Interviewer: We start from a 69-residue minibinder against a DUF835 domain-containing protein from a Candidatus Bathyarchaeota archaeon.

Target: MSGATLLYGSRRRLIEAIKNLTPKLIITSDFNLAEASIQNDDLIHIYEDPLMLGWSLTIPQSISYIVIDLQGFTSLSRDLAVNTARRIVSIAKGLCIAGKTKLIILSPARARMDGFTAPALPVHSIDDEVINLEANSSATIHNPLKLKN

Starting binder: MASEKIEEIRITDGATGEVRRIRRGEYEPFLASLPPEAREFAEKPYKLVILDLKDEDGNPYTVEIRYKS

In silico complex, binder last:
């Protein structure tokens, strides 16, 4: 079983990273992210309350990617947000196995005191890939998802 | 009209799981009742839009809008 890919960075960098992934299911609380990244064959799931998201997840037919935007989880306390997000990611990994799809997780970045950034919600497991979209001010080294030929 | 591009609207009650379908003649009043941002999405002929919403009493419900291909 392959792990998920966790991307973190600004909203603009996150949109750029996912907009060419298709067909995808976009699961987000952010209407602007959905609108900016949607393509014709893509599906949209807008959530409001992250605590209710798990019961509303369904597998749409014939998609290659499930993209979950964790921005809406930041309205919860940190422990609750991390625990809830981990539960949702576990459900989504199961859906991705069943559908033979790839799981992409979007997190806001947070600043550390040493000047580096980290994901605001560190929900990844040891098998997951974690990519900092803000690693180089002139641009990321490359689009990380395009390297997976 | 956006409603002409819609194949089905289903509503699932978040507390009970009961599912009901909106009759075709009620599509336009139903869409007009959505919050503005949700309405803007529902009016575009996407493929499938799922909206997790809450009513005025705070009760969760999910709207599924499937569009004609």
């Amino acid at each position: 079983m392959s792990g998920a890919t966790l991307l973190y960075g600004s909203r603009r960098r996150l949109i750029e990273a996912i907009k060419n992934l298709t067909p995808k299911l976009i699961i987000t609380s952010d209407f602007n992210l959905a609108e900016a990244s949607i393509q014709n064959d893509d599906l949209i799931h807008i959530y409001e309350d992250p605590l209710m998201l798990g019961w509303s997840l369904t597998i749409p037919q014939s998609i290659s990617y499930i993209v979950i935007d964790l921005q809406g989880f930041t309205s919860l306390s940190r422990d609750l947000a991390v625990n809830t997000a981990r539960r949702i990611v576990s459900i989504a990994k199961g859906l991705c196995i069943a559908g033979k799809t790839k799981l992409i997780i979007l997190s806001p970045a947070r600043a550390r005191m040493d000047g580096f950034t980290a994901p605001a919600l560190p929900v990844h497991s040891i098998d997951d890939e974690v990519i900092n979209l803000e690693a180089n001010s002139s641009a990321t080294i490359h689009n990380p998802l395009k390297l997976k030929n | 009209m956006a409603s002409e591009k819609i194949e089905e609207i289903r509503i699932t009650d978040g507390a009970t799981g009961e599912v009901r379908r909106i009759r075709r003649g009620e599509y336009e009043p139903f869409l007009a009742s959505l919050p503005p941002e949700a309405r803007e999405f529902a009016e575009k002929p996407y493929k499938l839009v799922i909206l997790d919403l809450k009513d005025e009493d705070g009760n969760p419900y999910t709207v599924e809008i499937r569009y004609k291909s």

How does it sit?

Designer: Every structure and binding effect here is predicted by computation, not measured. The binder's third strand pairs with a target strand, with backbone hydrogen bonds from binder Leu48, Ile50 and Asp52 to target Ile44 and Ile46. Its second helix rests on target Phe31, while binder Phe41 also reaches target Ala34, Glu35 and Ile44. The loop between that helix and strand adds a salt bridge from binder Lys44 to target Glu35.

Interviewer: What happens with Glu37Leu, Phe41Ile, Tyr46His and Leu48Ile in the binder?

Designer: Predicted affinity decreases sharply. On the second helix, Leu37 still meets target Phe31, but Ile41 reaches only that ring, giving up target Ala34, Glu35 and Ile44. In the loop, binder His46 loses target Ile38 and binder Lys47 loses target Leu43. Binder Ile48 keeps its strand contacts. Smaller side chains probably leave the interface underfilled, though no single replacement can be blamed.

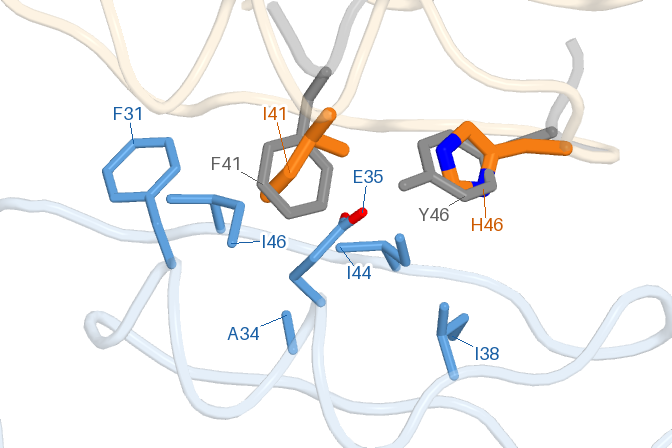
Phe41Ile and Tyr46His near target Phe31, Glu35, Ile38 and Ile44, with old side chains gray, new ones orange and target residues blue. In every panel, a dashed line is a polar contact in that particular model; the description keeps to bonds found in a majority of the models.

Interviewer: And Tyr46Ala alone?

Designer: It is a poorer predicted binder. The binder's tyrosine lies against target Ile38 and Ile44, whereas alanine only grazes the loop around target Ile38. Binder Lys47 gains a backbone hydrogen bond to target Asp42, but packing against target Asp49 and Met52 is lost farther along. A methyl group seems too small here.

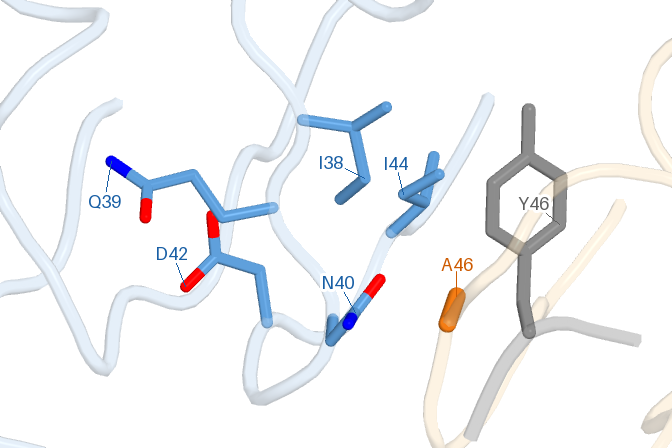
Tyr46Ala beside target Ile38, Asn40, Asp42 and Ile44.

Interviewer: What about Lys47Glu, next along the loop?

Designer: That is computed to be strongly unfavorable, and the binder has no reliable placement. The lysine rests against target Asp41 and Leu43. With target Asp42 also nearby, a negative charge is plausibly repelled.

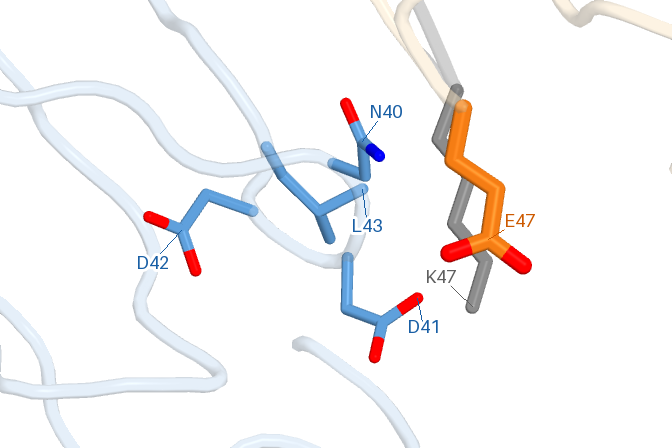
Lys47Glu near target Asp41, Asp42 and Leu43.

Interviewer: How does Lys47Phe with Ile50Lys fare?

Designer: It scores far below the incumbent, still the starting design. The pose is too uncertain to read new contacts. The pair removes the positive charge beside target Asp41 and puts one on the pairing strand, where binder Ile50 meets target His45. Either could contribute.

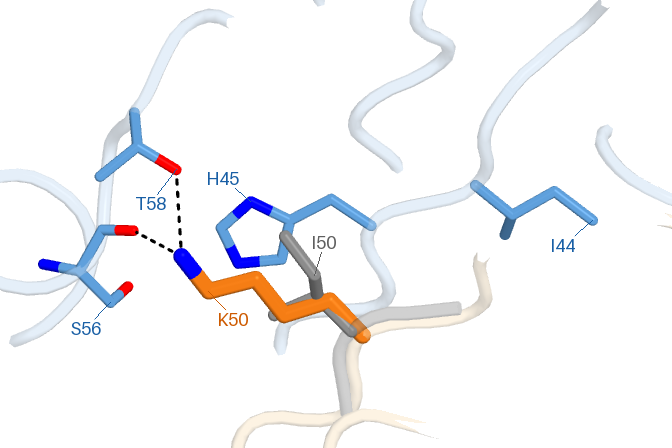
Ile50Lys near target Ile44, His45 and Ser56.

Interviewer: Take Thr12Met, Ala38Ile, Phe41Tyr and Ile50Tyr.

Designer: Together they make a much poorer predicted binder. Binder Tyr50 preserves the strand contacts, and Met12, on the first strand, only brushes the target. The helix changes more: binder Glu37 and Ile38 both lose target Phe31, and Tyr41 retains nothing else. Added bulk may prevent the helix from seating closely.

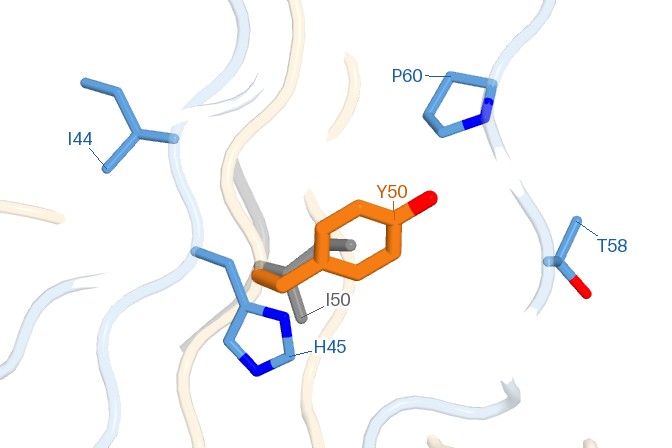
Ile50Tyr near target Ile44, His45 and Thr58.

Interviewer: What of Phe41Arg, Ile50Gln, Leu51Pro and Leu53Lys?

Designer: Predicted affinity decreases steeply, and no dependable pose emerges. Arginine puts a charge into the largely nonpolar site of binder Phe41. The other replacements fall on the pairing strand, where binder Leu51 contacts target Ile46, and proline, lacking a backbone NH, tends to disrupt sheets. These possible causes cannot be separated.

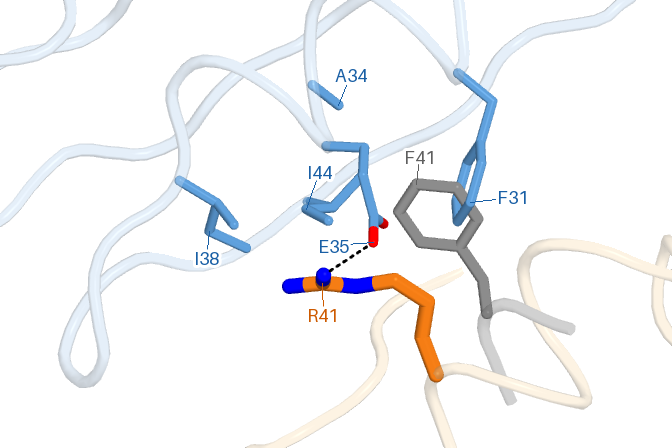
Phe41Arg among target Phe31, Ala34, Glu35, Ile38 and Ile44.

Interviewer: And Leu48Lys, at the start of that strand?

Designer: It scores about level with the incumbent, which stays. Lysine gives up leucine's packing against target Leu43 but keeps the backbone hydrogen bond to target Ile44. That suggests the side-chain contact is dispensable.

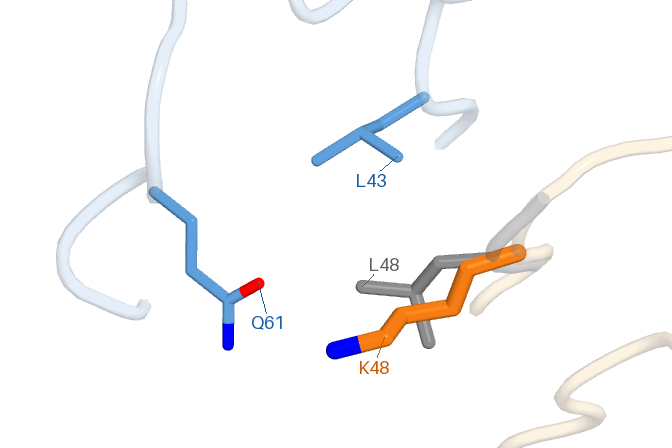
Leu48Lys near target Leu43 and Gln61.

Interviewer: Suppose we combine Gly14Ile and Leu48Ser?

Designer: The pair is computed to be unfavorable. Ile14, in a binder loop, packs against target Trp55, which glycine hardly reaches. Binder Ser48 keeps the backbone bond and loses target Leu43, just as lysine does, so the contacts don't explain the decline. Serine's weaker preference for strands might matter.

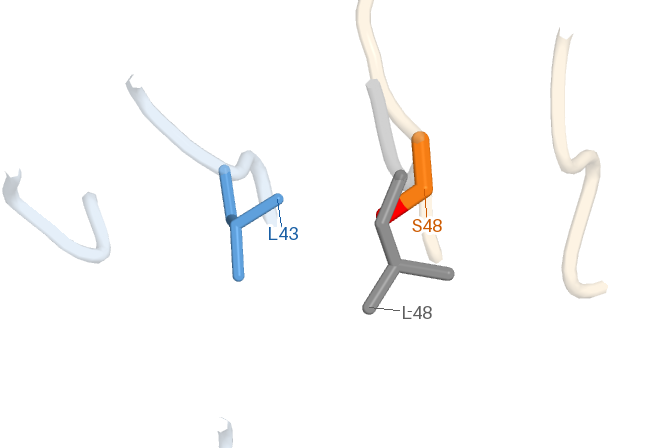
Leu48Ser beside target Leu43.

Interviewer: What do Ile50Asn and Asp52Phe do?

Designer: The design scores far below the incumbent, with its position on the target unresolved. Binder Asp52 hydrogen-bonds to target His45 and Ser56 and lies against target Tyr47. Phenylalanine cannot make those side-chain bonds, and asparagine is a poor strand former, so both may undermine the pairing.

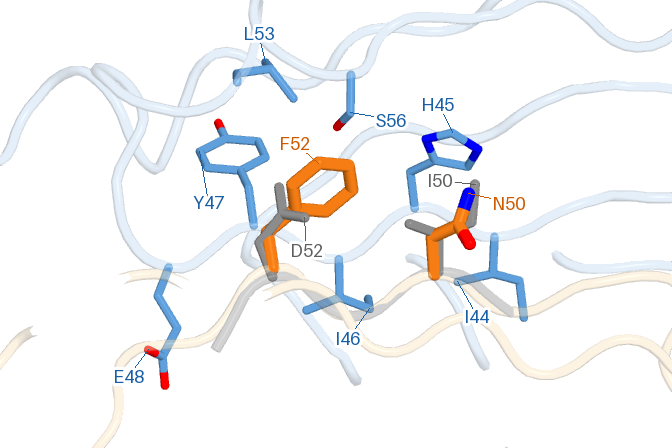
Asp52Phe and Ile50Asn near target His45, Ile46, Tyr47 and Ser56.

Interviewer: How about Lys44Tyr, Lys47Asn, Ile50Val and Arg66Ser?

Designer: This is a far poorer predicted binder, with no trustworthy pose. The binder loses the lysines facing target Glu35 and Asp41, which I suspect costs it charge complementarity. Valine is a mild change on the pairing strand, and binder Arg66, on the fourth strand, has no steady contact to lose, but neither can be cleared.

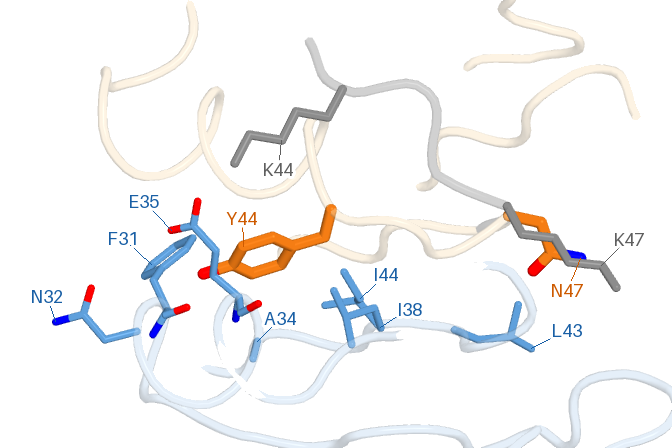
Lys47Asn and Lys44Tyr, laid onto the earlier design's pose, near target Glu35, Ile38 and Leu43.

Interviewer: And Glu37Ile with Arg66Leu?

Designer: Predicted affinity decreases greatly. Binder Ile37 touches target Phe31 as glutamate does, position 66 still makes no lasting contact, and binder Val49 loses target Ile44. That hardly explains so large a drop. Isoleucine, branched close to the backbone, may suit the helix less well.

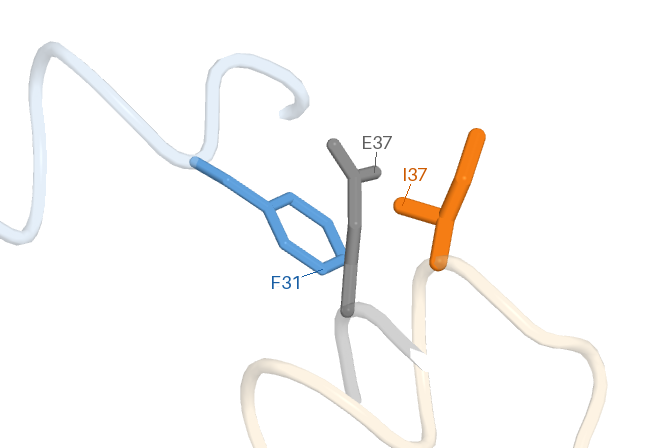
Glu37Ile beside target Phe31.

Interviewer: What does Ile50Thr do by itself?

Designer: It scores above the starting design and becomes the incumbent. Threonine keeps the backbone bonds to target Ile44 and Ile46 and the packing on target His45, while binder Phe41 loses target Glu35. The contacts don't account for the gain. Threonine favors strands as isoleucine does, and its smaller, more polar side chain may sit comfortably beside histidine.

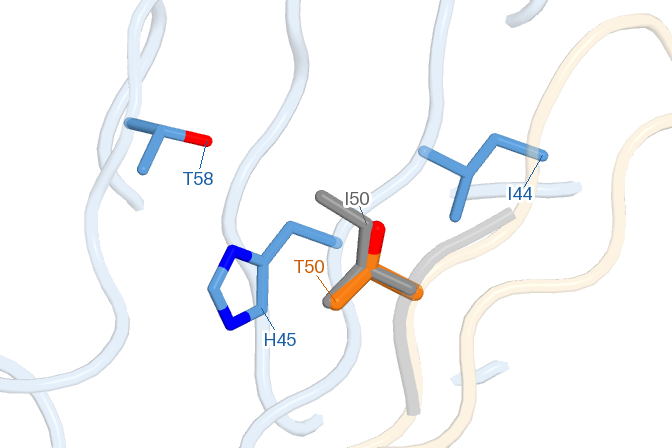
Ile50Thr near target Ile44, His45 and Thr58.

Interviewer: On that background, what about Glu37Val and Leu48Ile?

Designer: They are computed to be highly unfavorable. Binder Val37 keeps target Phe31, and Ile48 even regains packing on target Leu43, which leucine lacks in the incumbent. The contacts offer no explanation, though this again places a branched, nonpolar residue at position 37 of the helix.

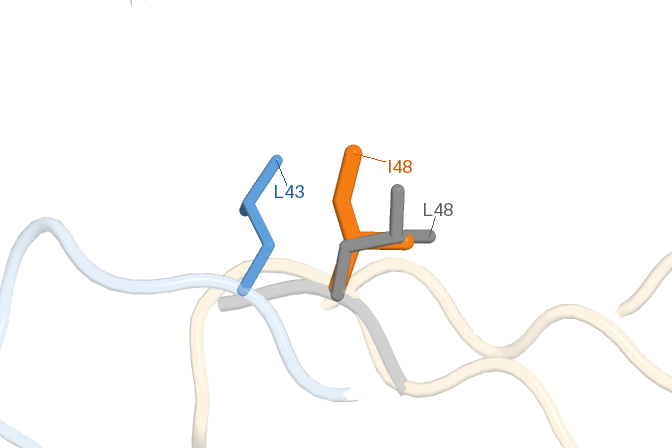
Leu48Ile beside target Leu43.

Interviewer: Consider Glu37Met, Phe41Tyr, Lys44Ile and Tyr46Phe.

Designer: That design scores far below the incumbent and has no well-defined pose. Isoleucine cannot form binder Lys44's salt bridge to target Glu35, and tyrosine adds a hydroxyl where binder Phe41 fits against target Phe31, Ala34 and Ile44. Both are plausible costs, but all the replacements lie in the same helix and loop, and none is isolated.

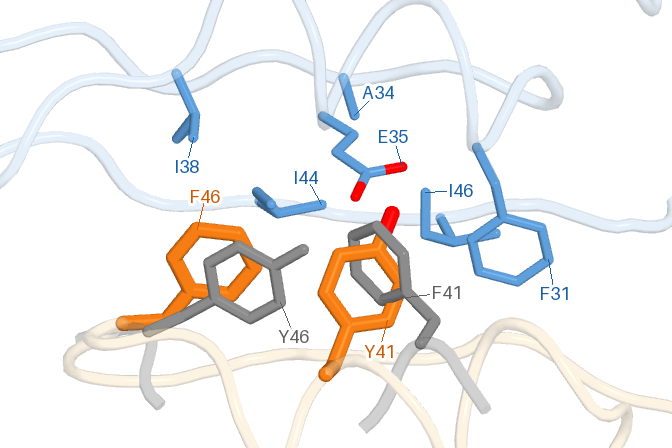
Phe41Tyr and Tyr46Phe near target Phe31, Ala34, Ile38 and Ile44.

Interviewer: What about Thr62Ser and Glu64Leu, on the fourth strand?

Designer: Predicted affinity increases, and both are carried forward. Binder Thr62 only skims target Trp55 and Ser56, and neither new residue holds a steady contact. Elsewhere, binder Phe41 now reaches target Ile46. The effect looks indirect, perhaps through the binder's own sheet or the removal of a negative charge.

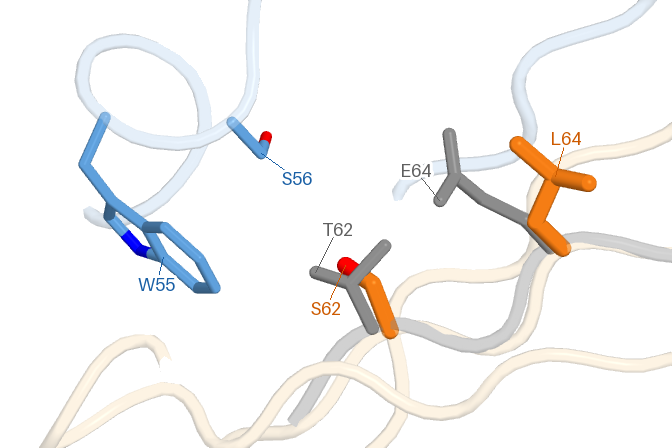
Thr62Ser and Glu64Leu with target Trp55 and Ser56.

Interviewer: And Leu53Tyr, on the pairing strand?

Designer: Predicted affinity is essentially unchanged, so leucine stays. Tyrosine packs against target Glu48, which leucine scarcely reaches. Binder Leu51 gains target Phe31, while binder Phe41 loses target Ile46. The contacts seem to be redistributed without net benefit.

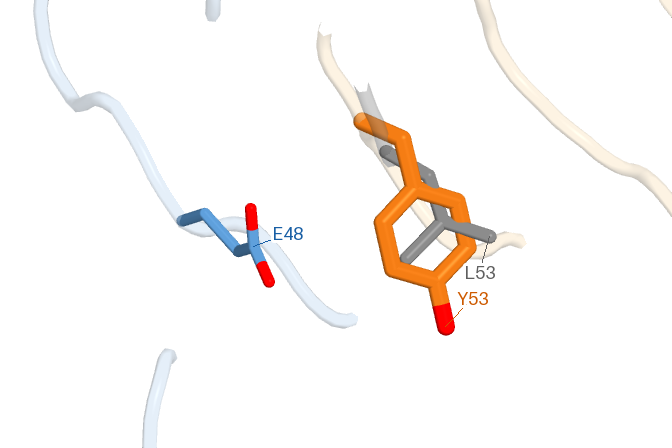
Leu53Tyr beside target Glu48.

Interviewer: How do Gly14Leu, Arg21Glu, Glu37Arg and Tyr46Arg fare?

Designer: They give a better predicted binder, the new incumbent. Binder Leu14 reaches from its loop to target Met52 and Ser56, where glycine offers nothing. Binder Arg37 keeps target Phe31 and adds a hydrogen bond to target Asn32. Binder Arg46 keeps target Ile38, gives up target Ile44 and forms a salt bridge with target Glu35. Binder Phe41 trades target Ile46 for Glu35, and Glu21, on the binder's second strand, stays clear of the interface.

Arginine offers a long stem for packing and a charged tip for polar partners, which plausibly suits this mixed surface. Still, the credit belongs to the set.

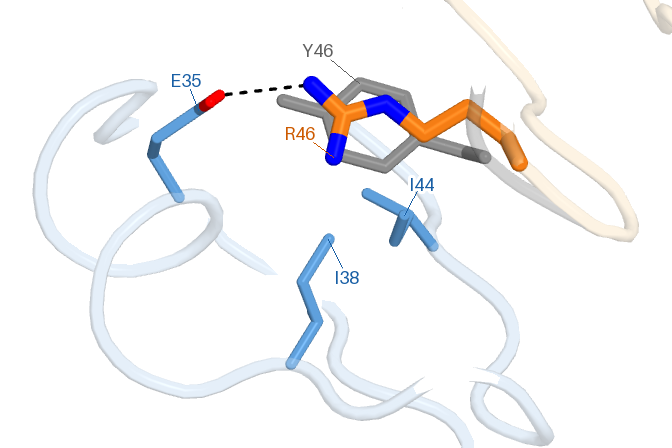
Tyr46Arg near target Glu35, Ile38 and Ile44.

Interviewer: What happens with Ala32Gln and Thr50Ile?

Designer: The pair is computed to be roughly neutral and is not kept. Position 32, on the binder's first helix, is away from the target with either residue, and binder Ile50 makes the same contacts as threonine. Threonine's earlier advantage may depend on the background, or glutamine may offset its loss.

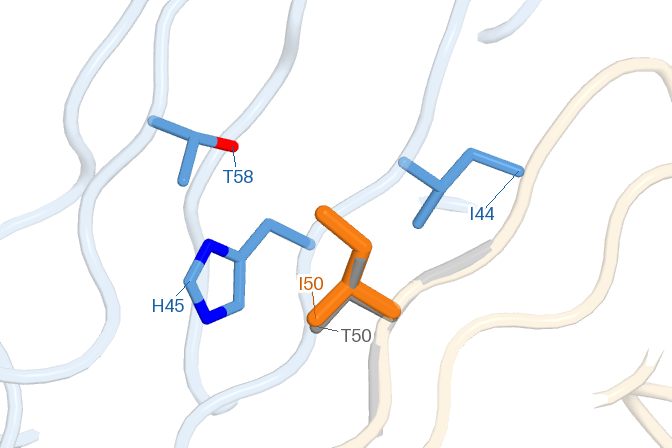
Thr50Ile near target Ile44, His45 and Thr58.

Interviewer: And Lys44Ser with Arg46Ile?

Designer: Predicted affinity decreases markedly. Both of the binder loop's salt bridges to target Glu35 vanish, as does the packing of binder Val49 on target Ile44 and binder Lys54 on target Asp49. The new isoleucine lies against target Ile38 and Ile44, and binder Lys47 and Leu48 pick up contacts, but these apparently cannot make up for the lost charge pairing.

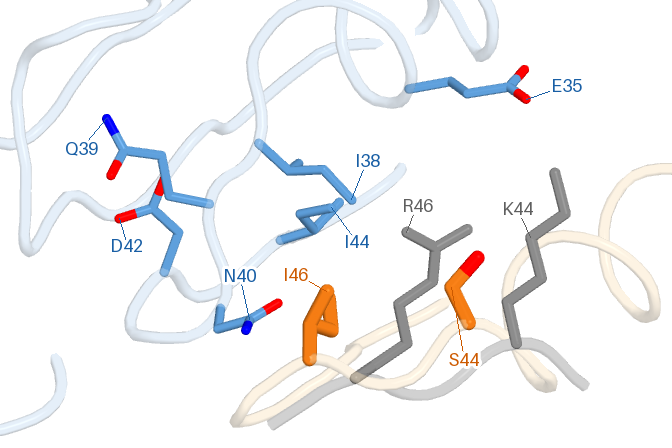
Arg46Ile and Lys44Ser near target Glu35, Ile38 and Ile44.

Interviewer: Which design comes out best overall?

Designer: The one carrying Gly14Leu, Arg21Glu, Glu37Arg, Tyr46Arg, Ile50Thr, Thr62Ser and Glu64Leu. It is a far better predicted binder than the start, and its interface is modelled with confidence.

Final binder: MASEKIEEIRITDLATGEVREIRRGEYEPFLASLPPRAREFAEKPRKLVTLDLKDEDGNPYSVLIRYKS

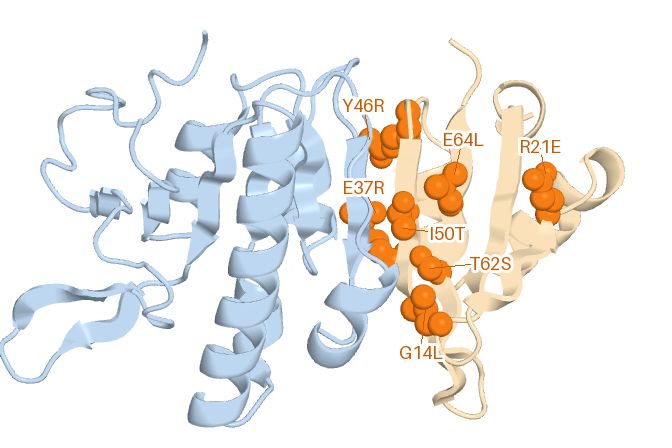
The whole final complex, with the target pale blue, the binder pale orange and side chains that differ from the start as orange spheres.

Interviewer: So what does this target want from a binder?

Designer: The predictions favor an intact strand, binder positions 48 to 52, paired with target Ile44 to Ile46. Position 50 takes threonine or isoleucine, position 48 accepts lysine as well as leucine, and Asp52 supplies hydrogen bonds to target His45 and Ser56. On the helix, they favor a small Ala38 and an aromatic Phe41 against target Phe31, with arginine at 37 reaching target Asn32.

They also favor positive charge facing the target's acidic residues: binder Lys44 and Arg46 at target Glu35, Lys47 beside target Asp41, and Lys54 at target Asp49. Binder Leu14 and Pro60 cover target Met52.

The clearest things to avoid are glutamate at binder position 47 and alanine at 46. Designs that replace binder Phe41 or Lys44, put a nonpolar residue at 37, or place poor strand formers in the pairing strand also score much lower, although those changes always come with others.